# Side-chain choices in a minibinder against a Mor domain protein

The surface covered by this binder has a loop-rich part and a helical part. The target, a Mor transcription activator domain-containing protein from Hyphomicrobiales, presents its N-terminal loop and the helix that follows, along with the start of a central helix and a stretch of its C-terminal helix.

Target sequence: MAKFPKGFSLQASPIQAALSEDRTEDAKTLIVEILRTGKADYVVQGLAADLLKPPKRPRGRKRALPRYWSEISEQFNWLRGDGVLYEEALRQLAKKFGCSETHVRTAIRTYQEAKEAHDEASRE

The binder is an 80-residue miniprotein with three helices.

Starting sequence: SPEEERDSLRRMLEGAKEMYDDMSGNEEMSALILKRGQQVYAIYLRYLSSSREKKVGYFRSAVKIFRRMKRRYERVKRRQ

Structure prediction before any mutation:
């Protein structure tokens, strides 16, 4: 049985949609259902963990996870544009958002992959 | 509407998974489906976080990627 790579999850997609629309109770219900099957994939487990211990943010509302990744990626681009080295930017963002450097790296990669795929499709 | 686009993107991801599983014995085709599925998934996440103005562009790109991959999948399927 072939597995999709980390960060691509059919289980997580309706959860991520609910979170992006601020439907937190719907997202929690979906997560609980999947966790109780004992078959939650890595992405769903990460979403559950984030809901239990949300990444820290400067003042304001906690945002849905997809929007959160966009914010990390935008600030990464600003830091890189200011000359901050790659590893230092990861460390600063991990500290600022209260998450691992691995989480920051994943958010940036996913956002950049989407942009590259979009740009490629648009050239045709 | 954004709701219809979101649901369509999820269906594309489901379709990519089905095609990927179907092609488990074809390494070249499986790799292509996986890569295109990853691209659609990455676009899906960016779509969710984008302004209404940008959502249409991301949706159109995901459709192009998915349809092109599906056409190649169907050609390979017919030769089997």
């Amino acid at each position: 049985m072939a597995k999709f790579p980390k960060g691509f999850s059919l289980q997580a997609s309706p959860i991520q949609a609910a979170l992006s629309e601020d439907r937190t109770e719907d997202a929690k219900t979906l997560i609980v259902e999947i966790l109780r099957t004992g078959k939650a994939d890595y992405v769903v487990q990460g979403l559950a963990a984030d809901l239990l211990k949300p990444p820290k943010r400067p003042r304001g509302r906690k945002r849905a996870l997809p929007r959160y990744w966009s914010e990390i990626s935008e600030q990464f681009n600003w830091l890189r544009g200011d000359g901050v080295l790659y590893e230092e930017a990861l460390r600063q963002l991990a500290k600022k958002f209260g998450c691992s450097e691995t989480h920051v790296r994943t958010a940036i990669r996913t956002y950049q992959e989407a942009k590259e795929a979009h740009d490629e499709a648009s050239r045709e | 509407s954004p709701e219809e686009e979101r649901d369509s993107l999820r269906r594309m991801l489901e379709g990519a998974k089905e095609m990927y599983d179907d092609m488990s014995g074809n390494e070249e085709m499986s790799a292509l489906i996986l890569k295109r599925g990853q691209q659609v998934y990455a676009i899906y996440l960016r779509y969710l976080s984008s302004s209404r103005e940008k959502k249409v562009g991301y949706f159109r790109s995901a459709v192009k990627i998915f349809r092109r991959m599906k056409r190649r999948y169907e050609r390979v399927k017919r030769r089997q």

All structures and effects on binding described here come from computed models of the complex, not from measurements. Each candidate is made from, and compared with, the best design so far, called the parent.

## Candidate 1: A16S and K64Q

Together, A16S and K64Q are predicted to be damaging. One puts a hydroxyl on a small side chain in binder helix 1, and the other removes a positive charge from helix 3. Neither the starting design nor this candidate can be placed reliably on the target, so contacts cannot explain the result. Both mutations are dropped.

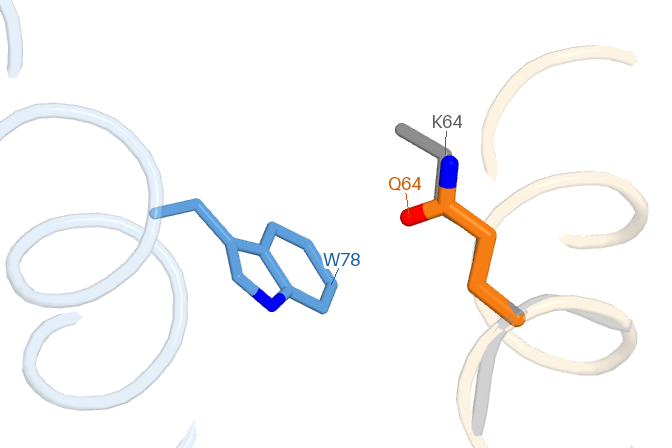
K64Q near target Trp78, with the old binder laid onto the new pose, the old side chain in gray, the new one in orange and the target in blue. Here and below, any dashes link polar atoms that lie close in one sampled model; the text counts only contacts that most of the models share.

## Candidate 2: Y58W

With Y58W, predicted affinity is higher. The parent has no dependable binding position, whereas here Trp58 on binder helix 3 rests against Ala114, Lys115 and His118 of the target's C-terminal helix. The broad indole ring plausibly suits a patch made of a methyl group, a lysine's hydrocarbon stem and a histidine ring. Y58W is carried forward.

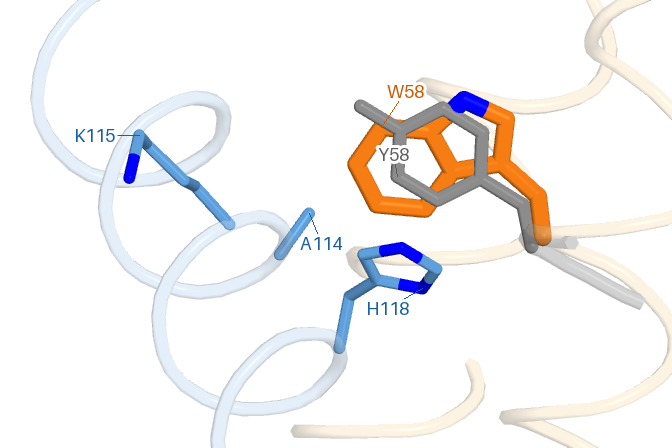
Y58W beside target Ala114, Lys115 and His118.

## Candidate 3: K17Q and D21E

The helix 1 mutations K17Q and D21E are predicted to destabilize the complex. In the parent, binder Lys17 lies against target Phe4 and Leu10, while binder Asp21 has no consistent partner. The candidate's placement is uncertain. Losing lysine's long nonpolar stem may be the cost, but the two mutations are not tested separately. The parent stays.

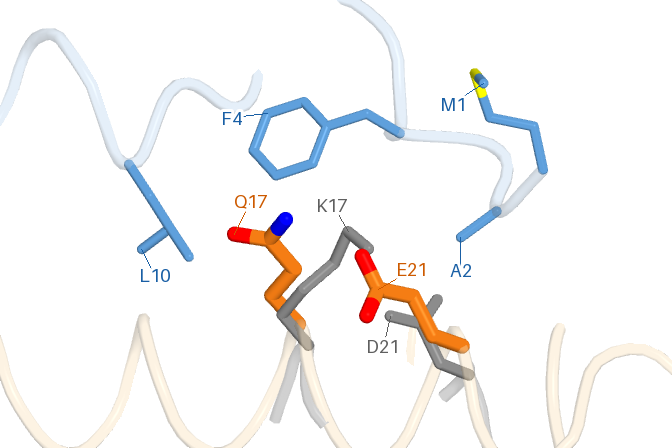
K17Q and D21E with target Met1, Ala2, Phe4 and Leu10.

## Candidate 4: L34A

The L34A candidate is predicted to bind much more tightly. On binder helix 2, Leu34 touches target Phe4 and Pro5, whereas Ala34 meets Lys3 and Phe4. One turn along the helix, binder Gln38 gains a hydrogen bond to target Glu113.

A larger hydrophobic side chain helps only where there is room for it. Here, trimming leucine to a methyl group probably lets the target's loop settle more comfortably against the helix. The parent now carries Y58W and L34A.

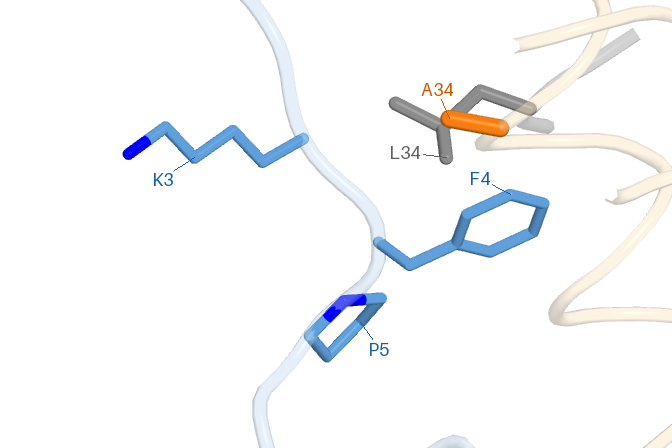
L34A next to target Lys3, Phe4 and Pro5.

## Candidate 5: S61L

S61L is predicted to be severely damaging. Ser61 on binder helix 3 both touches target His118 and hydrogen-bonds to it. Leucine still touches the ring but cannot make that bond.

Elsewhere, binder Gln38 loses its bond to target Glu113, and binder Ile43 and Arg46 leave target Ala114. A new salt bridge from binder Lys35 to target Glu120 does not compensate. The missing hydroxyl and added bulk may together shift the binder on the C-terminal helix. Ser61 is retained.

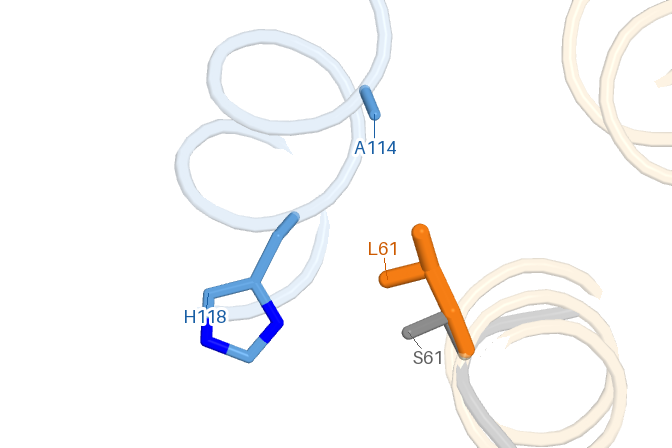
S61L with target Ala114 and His118, the old binder laid onto the new pose.

## Candidate 6: Q39W

Predicted affinity is far lower with Q39W. The parent's Gln39, on helix 2, sits against target Ala117, but with tryptophan there the model finds no convincing arrangement of the complex. Alanine lets a neighboring helix approach closely, so there may be too little space for a rigid indole. The mutation is discarded.

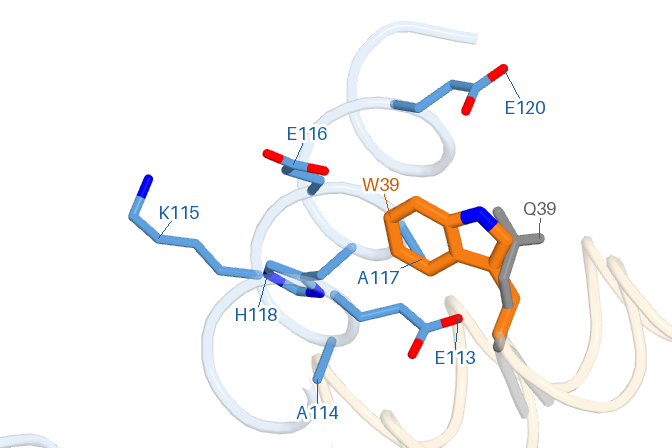
Q39W laid onto the earlier design's pose, beside the target stretch that includes Glu113, Ala117 and Glu120.

## Candidate 7: Y44E

Y44E is predicted to destabilize the complex greatly. Tyr44 on binder helix 2 lies against target Ser13 and hydrogen-bonds to its backbone. The glutamate variant has no reliable docking position. A carboxylate offers neither tyrosine's flat ring nor its hydrogen-bond donor and is costly to shield from water, any of which could matter here. The parent is unchanged.

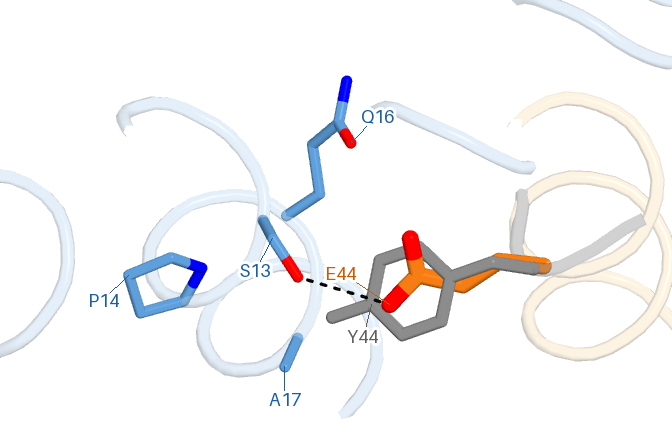
Y44E with target Ser13, Pro14, Gln16 and Ala17.

## Candidate 8: L13V and A34Q

Combining L13V with A34Q gives a design predicted to bind far more weakly. In the parent, Leu13 on helix 1 reaches target Phe8, and Ala34 fits against target Lys3 and Phe4. The candidate's binding position is unresolved. Valine may fall short of the phenylalanine, and glutamine may crowd the loop, but the blame cannot be divided. Neither is kept.

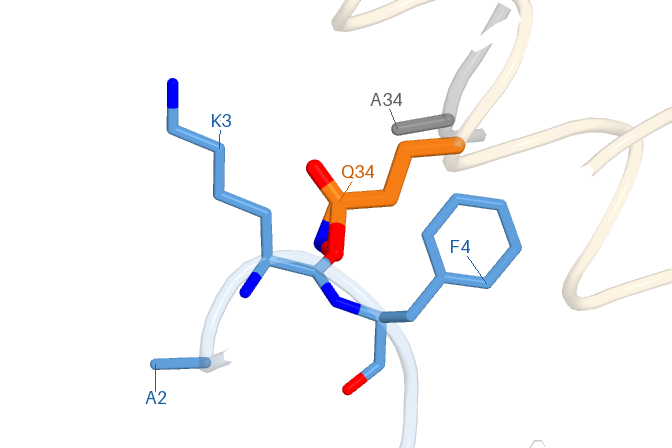
A34Q beside target Ala2, Lys3 and Phe4.

## Candidate 9: R10E

R10E lowers predicted affinity sharply. Arg10 on binder helix 1 runs along target Ser13 and Pro14, while glutamate reaches only Ser13. Binder Leu45 also loses target Gln16, although binder Tyr41 gains a hydrogen bond to the backbone of target Gly7.

This mutation both reverses the charge and shortens the side chain. Since the arginine makes no salt bridge to the target in the model, poorer coverage of the proline is a reasonable explanation, though charge may contribute. The parent stands.

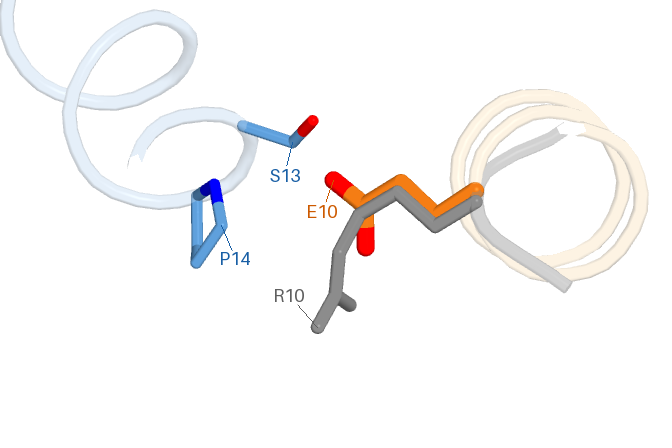
R10E next to target Ser13 and Pro14.

## Candidate 10: A34M

A34M is predicted to be highly damaging. Binder Met34 touches target Pro5 and gives up alanine's contacts with Lys3 and Phe4, while binder Tyr41 picks up target Ser9. Leucine at position 34 also touches Pro5 and also fares much worse than alanine. This suggests that long side chains hold the loop in a less favorable position, even when they are flexible. Ala34 remains.

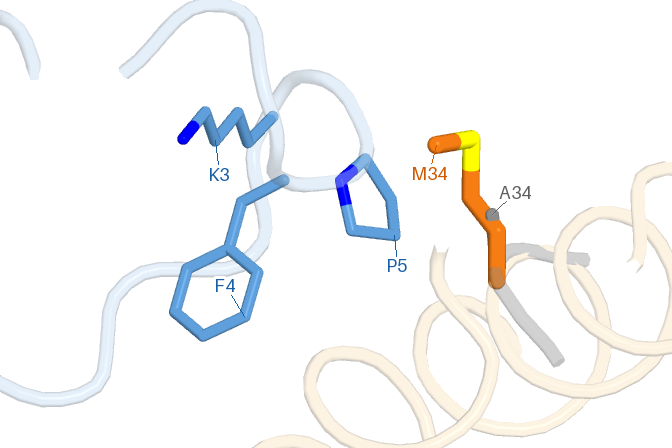
A34M with target Lys3, Phe4 and Pro5.

## Candidate 11: Y20P

With Y20P, the binder is predicted to bind much more weakly. Tyr20 on the parent's helix 1 contacts target Phe4, and the proline variant cannot be docked with confidence. Proline removes the aromatic ring and lacks the backbone NH that a helix uses for hydrogen bonding, so both the contact and its supporting helix probably suffer. The mutation is set aside.

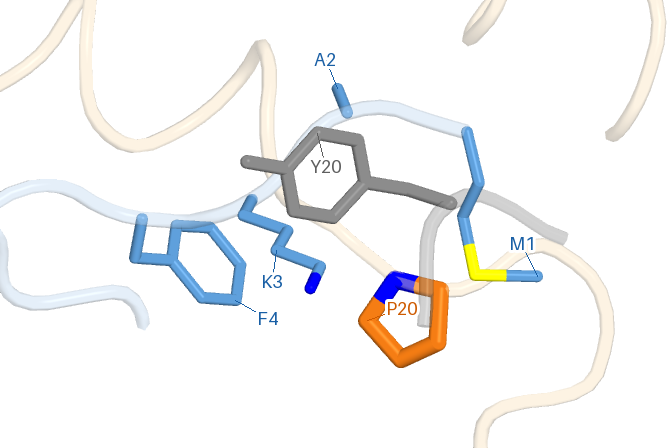
Y20P near target Met1, Ala2, Lys3 and Phe4.

## Candidate 12: Y44W

Y44W is predicted to strongly destabilize the complex. Binder Trp44 still touches target Ser13, adds target Ala17 and hydrogen-bonds to target Gln16, but tyrosine's bond to the Ser13 backbone is gone. Binder Leu45 loses Gln16, and binder Tyr41 gains a bond to the backbone of target Gly7.

New contacts need not mean a better fit. Taken with Y44E, this result suggests that the site depends on tyrosine's particular shape and hydroxyl placement. Tyr44 stays.

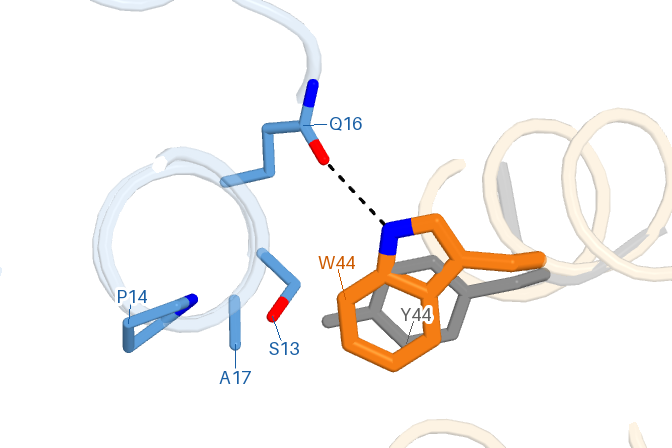
Y44W among target Ser13, Pro14, Gln16 and Ala17.

## Candidate 13: Y44D and L48V

Predicted affinity falls steeply with Y44D and L48V. These helix 2 mutations replace the tyrosine that bonds to target Ser13 and shorten the leucine that covers target Gln16 and Ala17. No trustworthy complex emerges. Aspartate probably shares glutamate's drawbacks at position 44, so the effect of valine alone remains unknown. Both are dropped.

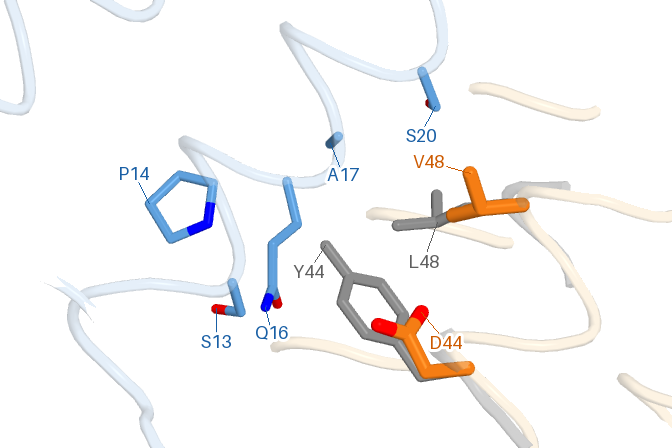
Y44D and L48V laid onto the earlier design's pose, with target Ser13, Pro14, Gln16, Ala17 and Ser20.

## Candidate 14: L48K

L48K is predicted to be very damaging. Binder Leu48 rests on target Gln16 and Ala17, whereas lysine only grazes target Pro66. Binder Arg6 loses target Ala17, and binder Arg10 loses target Pro14.

There are apparent compensations: Arg6 moves away from the like charge of target Arg23, binder Ala16 meets target Phe4, binder Ala34 meets target Ala2, and binder Gln38 bonds to the backbone of target Lys3. The pattern suggests that a charge at position 48 loosens the hold on the target's first helix by more than the loop contacts repay. The parent keeps Leu48.

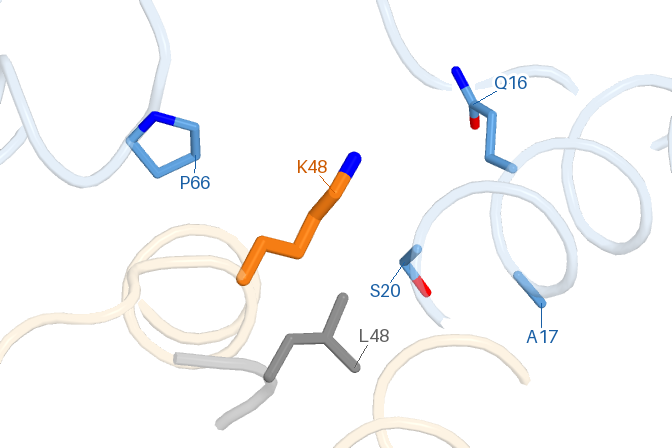
L48K with target Gln16, Ala17, Ser20 and Pro66.

## Candidate 15: R10M and R46V

R10M and R46V are jointly predicted to be advantageous. Each new side chain keeps the arginine's partners: binder Met10 lies on target Ser13 and Pro14, and Val46 on binder helix 2 meets target Tyr111 and Ala114. Binder Ser49 gains contact with target Arg67, while binder Lys64 loses a hydrogen bond to the backbone of target Ala121.

Both arginines appear to serve mainly as packing surfaces, which nonpolar residues can supply without bringing a charge into the interface. Neither mutation can be credited alone, and both pass into the new parent.

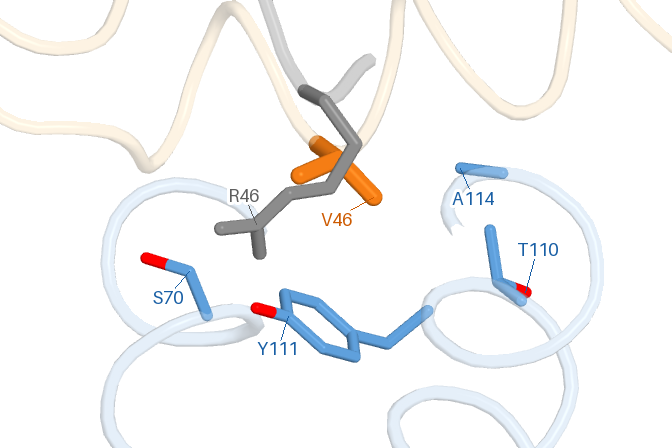
R46V beside target Ser70, Thr110, Tyr111 and Ala114.

## Candidate 16: W58T

The W58T candidate is predicted to bind more weakly. Binder Trp58 spans target Ala114, Lys115 and His118, while threonine makes no lasting contact, presumably because it is too short. Binder Arg36 gains a salt bridge to target Glu120, and binder Tyr41 and Ile43 reach target Gly7 and Ala117, respectively, but these do not make up the loss. Trp58 is kept.

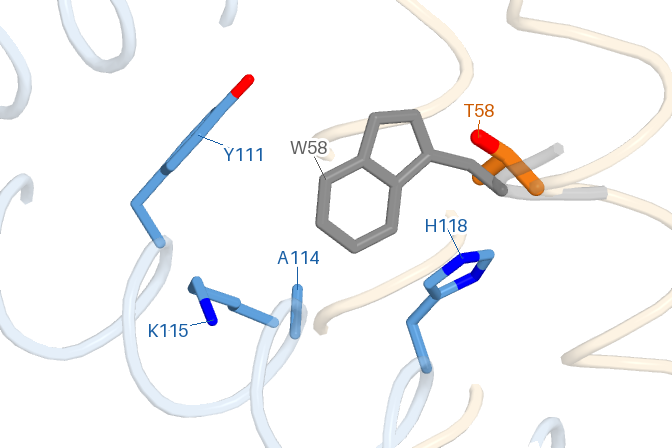
W58T with target Tyr111, Ala114, Lys115 and His118.

## The resulting design

The best design overall is candidate 15, which carries R10M, L34A, R46V and Y58W. Its interface is modelled with confidence, and its predicted affinity is far higher than that of the starting design.

Final sequence: SPEEERDSLMRMLEGAKEMYDDMSGNEEMSALIAKRGQQVYAIYLVYLSSSREKKVGWFRSAVKIFRRMKRRYERVKRRQ

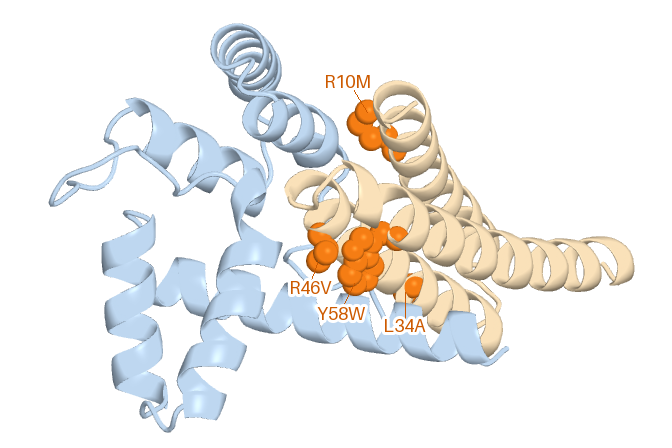
The final complex, with the target in pale blue, the binder in pale orange and the side chains that differ from the start as orange spheres.

## What this target wants from a binder

Along the target's C-terminal helix, the predictions favor tryptophan at binder position 58 and a small hydrogen-bonding serine at 61, both engaging target His118. Nearby, binder Gln38 bonds to target Glu113. Added bulk is disfavored as leucine at 61 or tryptophan at 39.

At the N-terminal loop, they favor a small residue at binder position 34, where alanine does far better than leucine or methionine. Binder Leu13, Lys17 and Tyr20 cover the loop's phenylalanines and seem worth preserving, although the first two are changed only alongside other mutations. Proline at 20 is best avoided.

At the target's first helix, the models prefer tyrosine at binder position 44, with its bond to the target backbone, and nonpolar leucine at 48. They also favor methionine at 10, long enough to reach target Pro14, when paired with valine at 46 against the C-terminal helix. The changes to avoid on this side, according to the predictions, are acidic residues at 10 or 44, tryptophan at 44 and lysine at 48.